Interviewer: The target's chain ends in leucine, aspartate, isoleucine, and that aspartate, one residue from the end, stands out in this site. The target is a NUDIX hydrolase from Bacillota, and the binder is an antibody Fv. Residues are counted straight along each chain, with H: for the binder's heavy chain and L: for its light chain; a residue without a prefix is the target's.
Target sequence: MEKLITKITDNDFGLKFCDMEKPQLRKGARGIVIREDGKIAIFNKANKHEYKLPGGGIEENENPEDAFYREVAEETGCKVEIIKYLGVTEEYKYKNNFKQISYIFVSKVIEDTQKLNLTQKEKDEGAKLLWVEPIEALELIQNCINDLKDAQYEDVYATKFVVLRDRRILEYYLDI
Starting binder, heavy then light chain: VH: EVQLVESGGGLVQPGGSLRLSCAASGLPLDEFFMRWVRQAPGKGLEWVSLIERMGETNYADSVKGRFIISRHNSKNILYLQMNSLRAEDTAVYFCARALIAPENHVWGQGTAVTVSA VL: DIQLTQSPSFLSASVGDRVTITCRASQGLHHKSAWYQQKPGRAPKLLIYAARYLASGVPSRFSGSGSGTVFTLTISSLQPEDFATYYCQQQEDGTMTFGQGTKLEIK

Folding the sequences together gives this model.
């Protein structure tokens, strides 16, 4: 059984929770990437006024660890070593009829290639890699909820789940 | 103001049982990692147990299988059920919200447990 | 388990002195280390969190530094109220481990 870090539903945003019938299941891998100086990676998605942790969707026939390595390489330009598996997060997005499971890893940088390979979606969202202290990362993620903006690929509803999820991942990692 | 107040300590014979309580005010216990930490007379601090936000628990090897941490969320009380008590369990027991970030970092005053024939 | 070893175990110093206490961890720590002050009959008080950040209300004469396996607590100008026992602490591995303590006495 997977350790459940957090479960996020419409109730967390003041909306009535509704059970979902046969929701589309999406799986992701994401987490904490620690640089030698102790700073961690986050993304600013300027067009959405959003801050988030590195990660993305798990592809067909890809295991969570390999997805994490691939996403981190694409988004940070870094090769990493996973040092801990924290567990999973679950999101129940009733309005979008999606259940999201994210596998959460802690890792350290072992090589920085200094070359990003951002997807077109990430470029369209104005994604920018930042390296910040963990407490600063938490503050940035927490504080952006009031300034979120609809974007080409997601509305504010979906982005609120991302922000709360990543806030709770950091809180769990930091024992808050 | 966040406060933690322990109770339930006392004198108990070896092999006996005791339940400690930690009443919290100012913040819900189920939003944080909560811990029991003990200190034997004249000794250092020793972690005993934790309960995570989602309810998963962990224990120090010295108490595993004998002690049970739990909480009652609506009453906002943390518990430590101590069974099969031994002389080496004699200590002051603190409940704590020992966090990395300092906001709402708080310890209780402690409750004394003496295990003696 | 991550083991923490403090040095020295006992320290005697005068008001105004600079004192340094060292904590060594059996494994590298990343972000989840702290320093506590405890006076007799009292609960521990957080001084330093995440190796180097000063807790709210703690005087600026206290500072923390270090990374990996070695961490230090420094008091830059010792005051009479700093007479206490000091503990380093970690919670990196989901448990909580303390050093054995350093008792600081005023000459």
């Amino acid at each position: 059984m997977e350790k459940l870090i957090t479960k996020i539903t419409d109730n967390d945003f003041g909306l009535k929770f509704c059970d979902m019938e046969k929701p589309q299941l999406r799986k992701g891998a994401r987490g904490i990437v620690i640089r030698e100086d102790g700073k961690i990676a986050i993304f600013n998605k300027a067009n959405k006024h959003e801050y988030k942790l590195p990660g993305g969707g798990i592809e067909e026939n890809e295991n969570p660890e390999d997805a994490f390595y691939r996403e981190v390489a694409e988004e940070t330009g870094c090769k990493v070593e996973i040092i801990k598996y924290l567990g999973v997060t679950e999101e129940y997005k009733y309005k979008n009829n999606f259940k999201q499971i994210s596998y959460i890893f802690v890792s350290k940088v072992i090589e920085d290639t200094q070359k990003l390979n951002l997807t077109q979606k990430e470029k369209d969202e104005g994604a920018k890699l930042l390296w910040v202290e963990p407490i600063e990362a938490l503050e940035l993620i927490q504080n952006c909820i009031n300034d979120l903006k609809d974007a080409q690929y997601e509305d504010v509803y979906a982005t609120k789940f991302v922000v709360l999820r990543d806030r709770r991942i950091l809180e769990y990692y930091l024992d808050i | 103001e966040v406060q933690l107040v322990e109770s339930g300590g006392g004198l108990v014979q070896p092999g006996g049982s005791l339940r400690l309580s930690c009443a919290a005010s100012g913040l819900p216990l189920d939003e944080f990692f909560m811990r029991w930490v003990r200190q034997a007379p004249g000794k250092g601090l020793e972690w005993v147990s934790l309960i995570e936000r989602m309810g998963e628990t962990n224990y120090a090897d010295s108490v595993k299988g004998r002690f049970i941490i739990s909480r009652h969320n609506s009453k906002n009380i943390l518990y430590l059920q101590m069974n099969s008590l031994r002389a080496e369990d004699t200590a002051v027991y603190f409940c704590a919200r020992a966090l990395i970030a300092p906001e709402n970092h708080v310890w209780g005053q402690g409750t004394a447990v003496t295990v003696s024939a | 388990d991550i083991q923490l070893t403090q040095s020295p175990s006992f320290l005697s110093a005068s008001v105004g002195d600079r004192v340094t206490i060292t904590c060594r961890a059996s494994q590298g720590l990343h972000h989840k280390s702290a320093w506590y002050q405890q006076k007799p009959g009292r609960a521990p008080k957080l001084l330093i969190y995440a190796a180097r950040y000063l807790a709210s209300g703690v005087p600026s004469r206290f500072s923390g530094s270090g990374s990996g396996t070695v961490f230090t607590l420094t008091i830059s100008s010792l005051q009479p109220e700093d007479f206490a026992t000091y503990y380093c602490q970690q919670q990196e591995d989901g448990t909580m481990t303390f050093g054995q303590g350093t008792k600081l006495e005023i000459k």
What does the starting design do around that aspartate?

Designer: The structures here are modelled, and binding is judged in silico from a model's view of the interface, so nothing is measured. In the starting model, H:R35 forms a salt bridge with D175, H:F33 packs against it, and L:Q91 hydrogen-bonds to it. Nearby, H:I100 packs on L174, and H:E52 and H:E56 pair with K3. The best design so far serves as the template for each candidate.

Interviewer: Take H:L99D/H:A101S, both in the third heavy loop. What were the old residues doing?

Designer: Both H:L99 and H:A101 pack on I176, the target's last residue. By the model, the candidate is more likely to bind, a plain gain, so both edits carry forward into the template. H:D99 now lies against D175 as well as I176, and H:S101 keeps its contact with I176. H:F32 also reaches I176, while L:K32 gives up its packing on L174. An acid beside D175 is not an obvious improvement, so the contacts don't fully explain the gain, and neither edit can claim it alone.

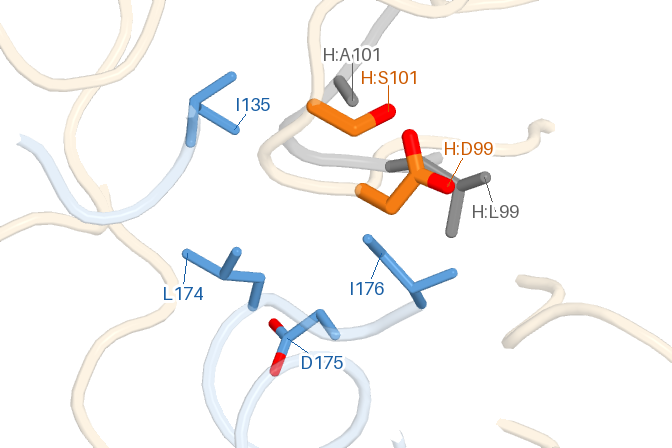
H:L99D/H:A101S beside the target's I135, L174, D175 and I176, with old side chains gray, new ones orange and target residues blue. Each close-up shows one of several predicted models, with close polar atoms joined by dashes; the text counts only contacts that most of the models share.

Interviewer: Next is H:M54E/L:Y53R/L:D93N, spread over the second heavy loop and the second and third light loops. What is replaced?

Designer: H:M54 makes only slight contact with I5, L:Y53 hydrogen-bonds to E133, and L:D93 sits at the edge of K84. Predicted affinity decreases sharply, and the template stays as it was. The model finds no placement it trusts, so there are no new contacts to read. One possible reason is that H:M54E puts a charge where a greasy side chain had been, but three edits arrive together and the blame can't be assigned.

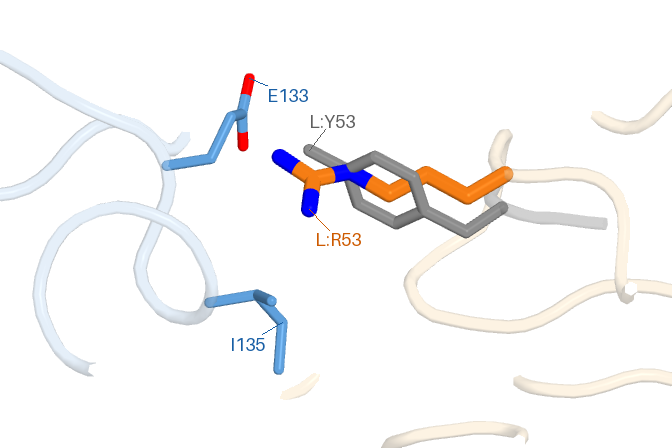
L:Y53R laid onto the earlier design's pose, near the target's E133 and I135.

Interviewer: Now H:R53Y/H:I100G/L:Q91N. What do those three hold in the template?

Designer: A good deal. H:R53, in the second heavy loop, forms a salt bridge with E171. H:I100 packs on L174 and pairs with it backbone to backbone, and L:Q91 hydrogen-bonds to D175. The candidate is much less likely to bind, by the model, and is dropped. Again no reliable pose emerges. Tyrosine can't replace arginine's charge opposite E171, and glycine has no side chain to cover L174; either loss could contribute.

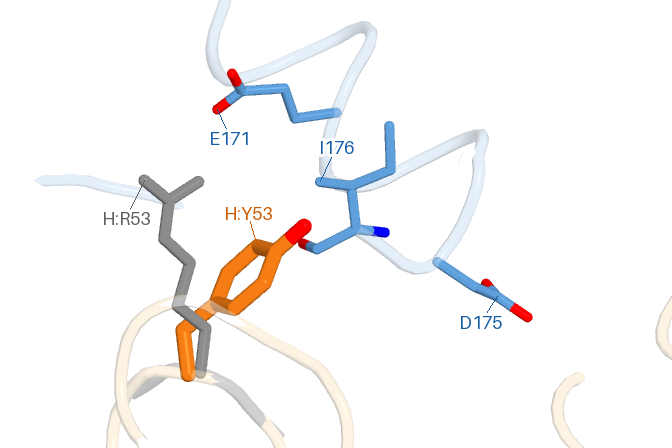
H:R53Y laid onto the earlier design's pose, near the target's E171, D175 and I176.

Interviewer: H:D30S/H:R53Y/L:D93N keeps the tyrosine but changes its companions. What do the other two touch?

Designer: H:D30, in the first heavy loop, has no lasting contact with the target, and L:D93 still only grazes K84. H:R53 has its salt bridge with E171. There is another large drop in predicted affinity, so the template is unchanged. With no dependable pose, the likeliest reading is the lost charge pairing with E171, though the trio was never separated.

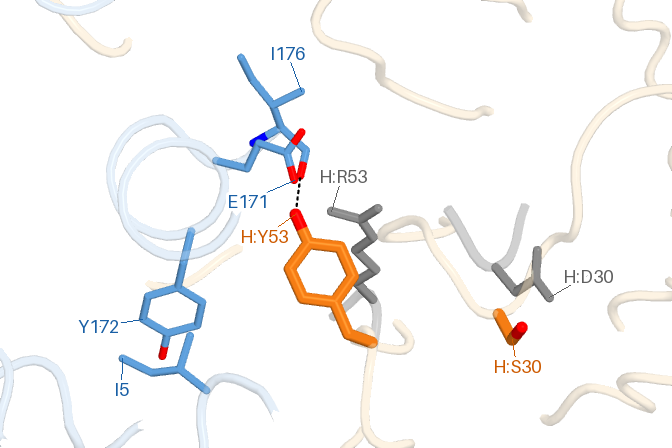
H:R53Y and H:D30S near the target's I5, E171, Y172 and I176.

Interviewer: H:P102R/L:Y53R/L:D93N brings back the two light-chain edits with a different heavy-chain partner. What is there beforehand?

Designer: H:P102, in the third heavy loop, packs on I135. L:Y53 hydrogen-bonds to E133, and L:D93 is at the fringe of K84. Predicted affinity increases plainly, and all three edits join the template. The binder settles in a shifted pose. H:R102 forms a salt bridge with E171, L:R53 packs on I135 and pairs with E139, and L:N93 hydrogen-bonds to K84. H:R35 trades its salt bridge for a side-chain hydrogen bond to D175's backbone, and H:R53 lets go of E171. Two new arginines facing two acids probably help, but the share of each edit is unknown. The light-chain pair, at least, is compatible with a gain in this company.

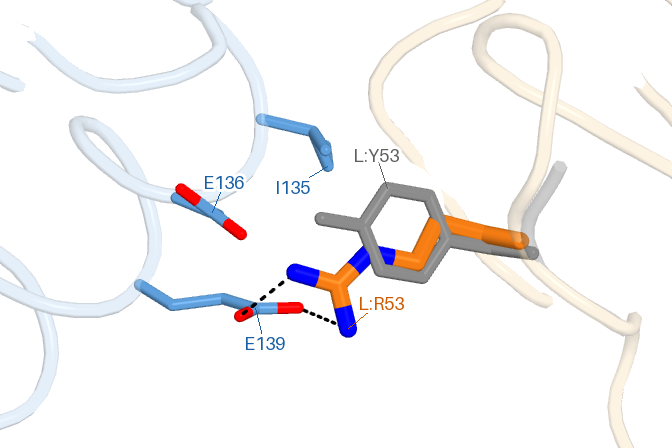
L:Y53R near the target's I135, E136 and E139, with the old binder laid onto the new pose.

Interviewer: On that template, H:R53Y/H:M54E/L:Q91N. What are these residues doing now?

Designer: H:R53 hydrogen-bonds to T6 while sitting near the like-charged R168. H:M54 packs on L4. L:Q91 packs on D175, and its side chain hydrogen-bonds to the backbone of L174 and D175. The candidate is far less likely to bind, by the model, and the template stands. The modelled binder moves to another patch: H:Y53 meets E50, A158, T159 and V162, H:E54 rests on V162, and L:N91 hydrogen-bonds to E154. H:R35, H:I100 and H:S101 lose contacts at the tail. New contacts elsewhere apparently don't repay those losses.

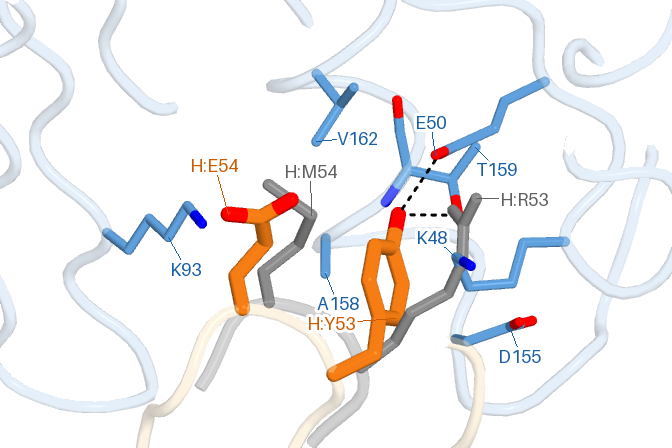
H:R53Y/H:M54E near the target's K48, E50, K93, D155, A158, T159 and V162, with the old binder laid onto the new pose.

Interviewer: H:R53Y/H:E56D/L:Q91N swaps one partner. What does H:E56 contribute?

Designer: It packs on K3 from the second heavy loop; H:R53 and L:Q91 are as just described. Predicted affinity decreases, plainly but less steeply than for the previous candidate, and nothing is carried forward. H:D56 forms a salt bridge with K3, and L:N91 hydrogen-bonds to the backbone of L174, D175 and I176. Yet H:Y53 only skims its neighbours, H:S101 loses E171, and L:H31 loses Y173. The weak point may be H:Y53, which no longer has the hydrogen bond to T6.

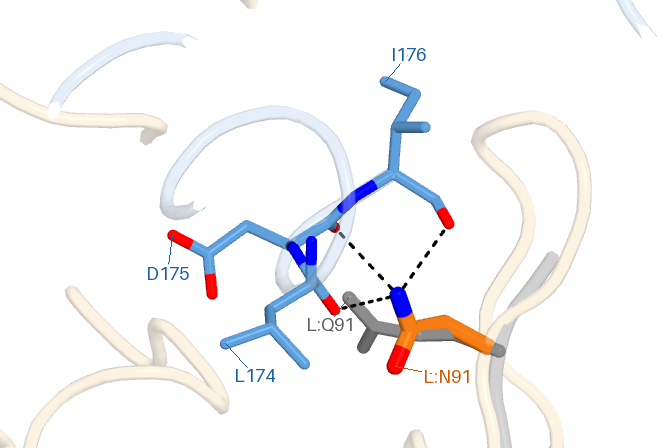
L:Q91N near the target's L174, D175 and I176.

Interviewer: H:E31D/H:R53Y/H:I100G, then. What do the first and last of those touch?

Designer: H:E31, in the first heavy loop, has no steady partner on the target. H:I100 packs on L174, and its backbone hydrogen-bonds to D175. H:R53 still holds T6. The model makes this candidate much less likely to bind, leaving the template alone. It offers no trustworthy pose. Losing the greasy side chain over L174 is a plausible cost, but not a proven cause.

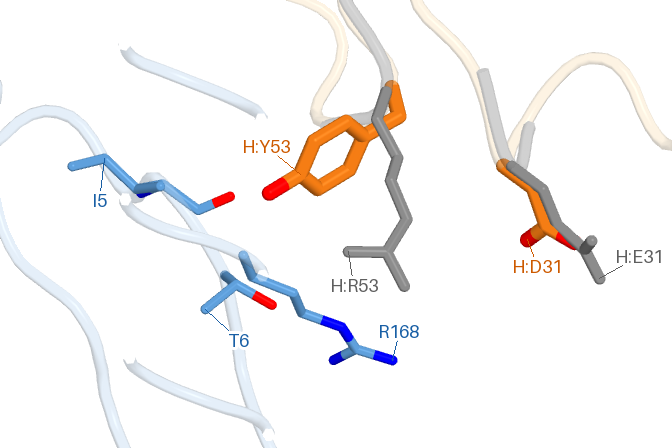
H:R53Y and H:E31D laid onto the earlier design's pose, near the target's I5, T6 and R168.

Interviewer: H:R53Y/H:M54E leaves the light chain alone. What is at stake?

Designer: Two neighbours in the second heavy loop: H:R53 with its hydrogen bond to T6, and H:M54 with its packing on L4. Predicted affinity again decreases by a wide margin, and the template holds. The pose shifts, leaving H:Y53 brushing K3 and H:E54 just within reach of K7. H:E56 loses K3, H:I100 loses L174, and L:H31 loses P134. Glutamate is a poor replacement for methionine against a leucine, which may be part of the cause. L:Q91N isn't needed for a loss this large.

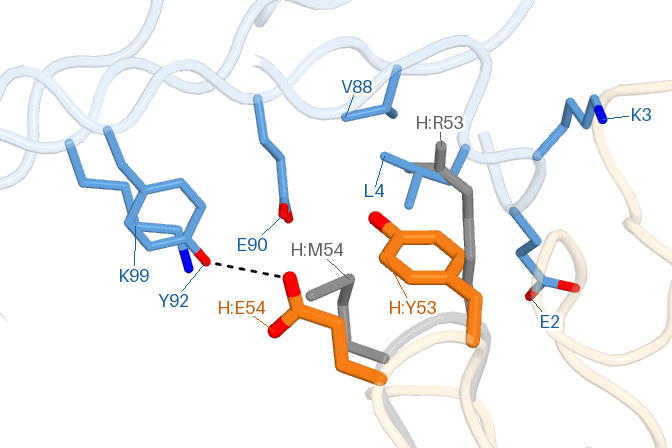
H:M54E/H:R53Y near the target's E2, K3, L4, V88, E90, Y92 and K99, with the old binder laid onto the new pose.

Interviewer: What about H:R53Y/L:S33L/L:Q91N?

Designer: L:S33, in the first light loop, has no steady target contact, while H:R53 holds T6 and L:Q91 holds L174 and D175. By the model, binding becomes far less likely, and the edits are set aside. L:L33 finds no partner either. L:N91 keeps its packing and backbone hydrogen bond at D175 but loses the one at L174. H:Y53 has only glancing contacts, H:M54 now packs on T6, and H:S101 and L:H31 lose E171 and Y173. These contacts resemble those of the H:E56D candidate, so they don't explain why the drop is steeper.

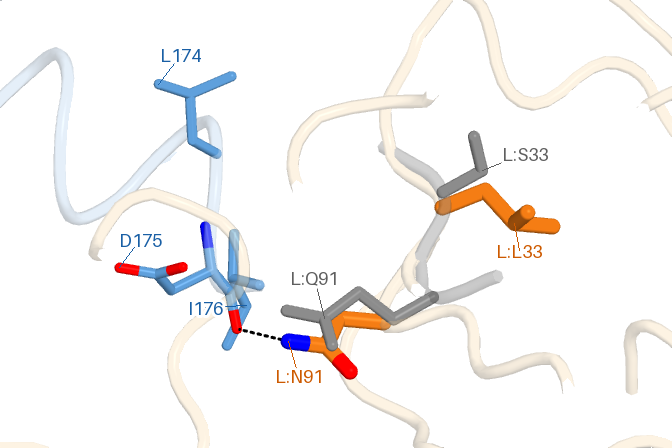
L:Q91N and L:S33L near the target's L174, D175 and I176.

Interviewer: H:E31D/H:R53Y is a smaller set. What did the old pair do?

Designer: H:E31 has no steady contact, and H:R53 has T6 as its partner and R168 as its like-charged neighbour. The decrease in predicted affinity is large, so the template remains. No pose is credible enough to interpret. The lost hydrogen bond to T6 is one candidate cause, and the result shows that H:I100G isn't required for a severe loss.

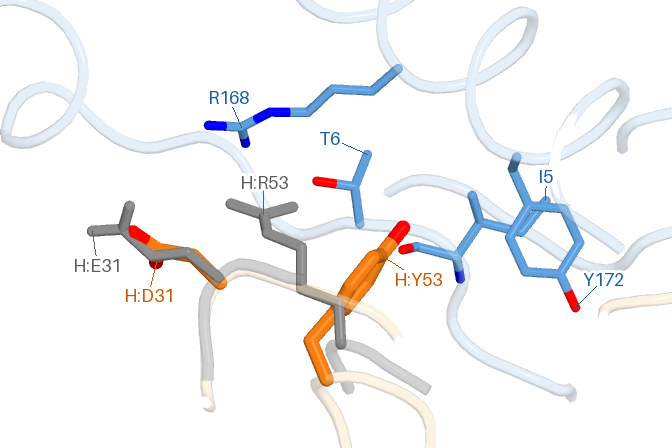
H:R53Y/H:E31D laid onto the earlier design's pose, near the target's I5, T6, R168 and Y172.

Interviewer: H:R35H/H:E52Y/L:Q91I changes three polar residues. What are their roles?

Designer: H:R35 hydrogen-bonds to D175's backbone. H:E52 forms a salt bridge with K3, hydrogen-bonds to Y172 and packs on it. L:Q91 reaches the backbone of L174 and D175. The candidate is much less likely to bind, by the model, and none of it is kept. The pose is unresolved. Tyrosine can't pair its charge with K3, and isoleucine can't hydrogen-bond through its side chain, so lost polar contacts are a reasonable inference.

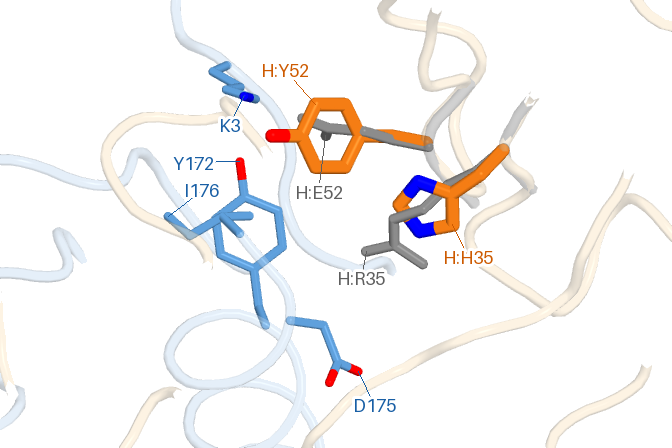
H:E52Y and H:R35H laid onto the earlier design's pose, near the target's K3, Y172, D175 and I176.

Interviewer: H:R53Y/H:S101G touches an earlier edit. What has H:S101 been doing?

Designer: It packs on E171 and L174 and hydrogen-bonds to D175 through both backbone and side chain, while H:R53 holds T6. Predicted affinity falls steeply, and H:S101 stays in the template. The model commits to no clear pose. Glycine lacks the hydroxyl that serine can offer D175, a likely handicap, though H:R53Y is present too.

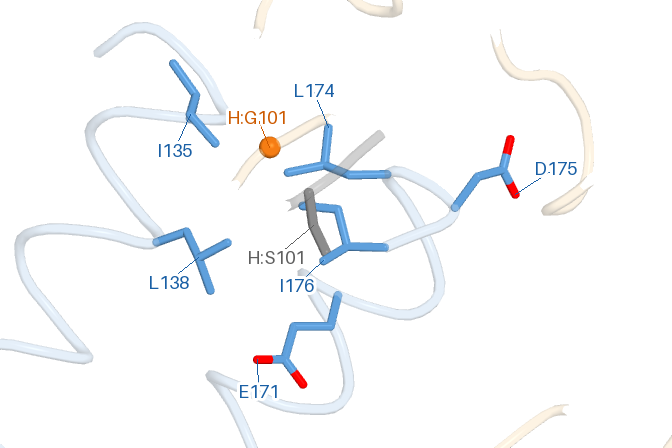
H:S101G near the target's I135, L138, E171, L174, D175 and I176.

Interviewer: And H:D99Y/L:G94I?

Designer: H:D99 packs on D175 despite their like charges, and L:G94, in the third light loop, barely meets I176. This candidate is far less likely to bind, by the model, so the template doesn't move. With no pose to rely on, the contacts don't explain the result. Removing an acid from beside D175 might have been expected to help.

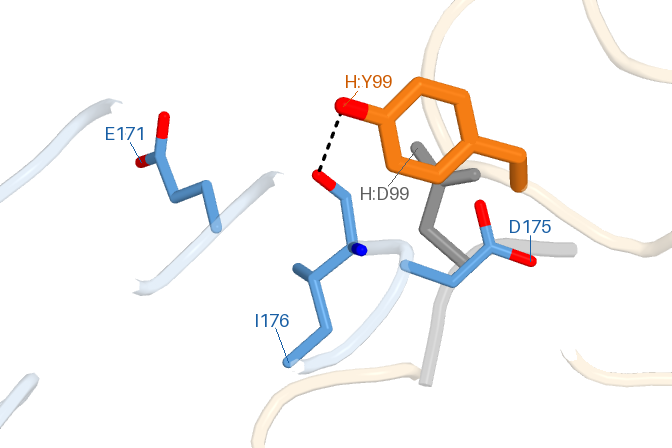
H:D99Y near the target's E171, D175 and I176.

Interviewer: H:E31D/H:A98G involves which contacts?

Designer: None that are steady; neither old residue has a lasting partner on the target. Even so, predicted affinity decreases greatly, and the template is retained. H:D31 still has no partner, and H:G98 barely meets I176. H:E56 gains a salt bridge with K3, while H:E52 loses its packing on Y172. Glycine may loosen the third heavy loop, but the contacts can't confirm that.

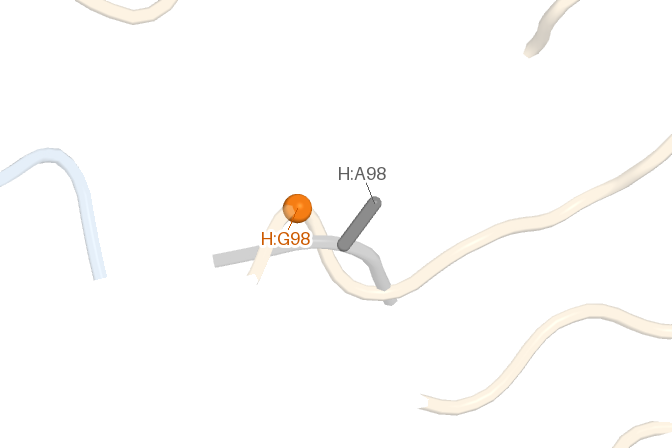
H:A98G, with no target residue close enough to be drawn.

Interviewer: Which candidate is best overall?

Designer: The one that added H:P102R/L:Y53R/L:D93N to H:L99D/H:A101S. By the model, it is far more likely to bind than the starting design.
Best design, heavy then light chain: VH: EVQLVESGGGLVQPGGSLRLSCAASGLPLDEFFMRWVRQAPGKGLEWVSLIERMGETNYADSVKGRFIISRHNSKNILYLQMNSLRAEDTAVYFCARADISRENHVWGQGTAVTVSA VL: DIQLTQSPSFLSASVGDRVTITCRASQGLHHKSAWYQQKPGRAPKLLIYAARRLASGVPSRFSGSGSGTVFTLTISSLQPEDFATYYCQQQENGTMTFGQGTKLEIK

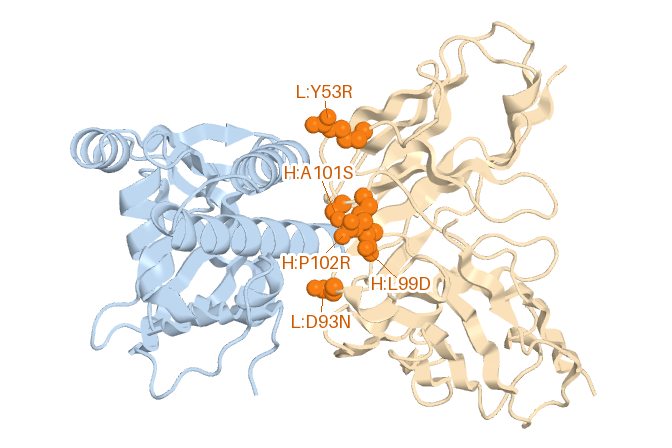
The whole final complex, with the target pale blue, the binder pale orange and the side chains that differ from the start shown as orange spheres.

Interviewer: What does this target want from a binder?

Designer: The predictions favor a grip on the C-terminal tail, L174 to I176, with support from both chains. Around D175, they favor hydrogen-bonding side chains at H:35, H:101 and L:91, with aromatic H:F33 packing alongside. L174 suits a greasy residue at H:100, and L4 suits one at H:54. The acids E171 and E139 suit arginine at H:102 and L:53, while K3 suits an acid at H:52 and H:56. K84 suits L:E92 and a polar L:N93.

The predictions advise against tyrosine at H:53: every candidate carrying it loses, although it never appears alone. Glutamate at H:54 and glycine at H:100 or H:101 also look unwise, again only from combinations. L:Q91N is less certain, since it always travels with H:R53Y. Keep H:D99, even though its charge matches D175's, and treat H:A98 with care, even without a contact to explain why.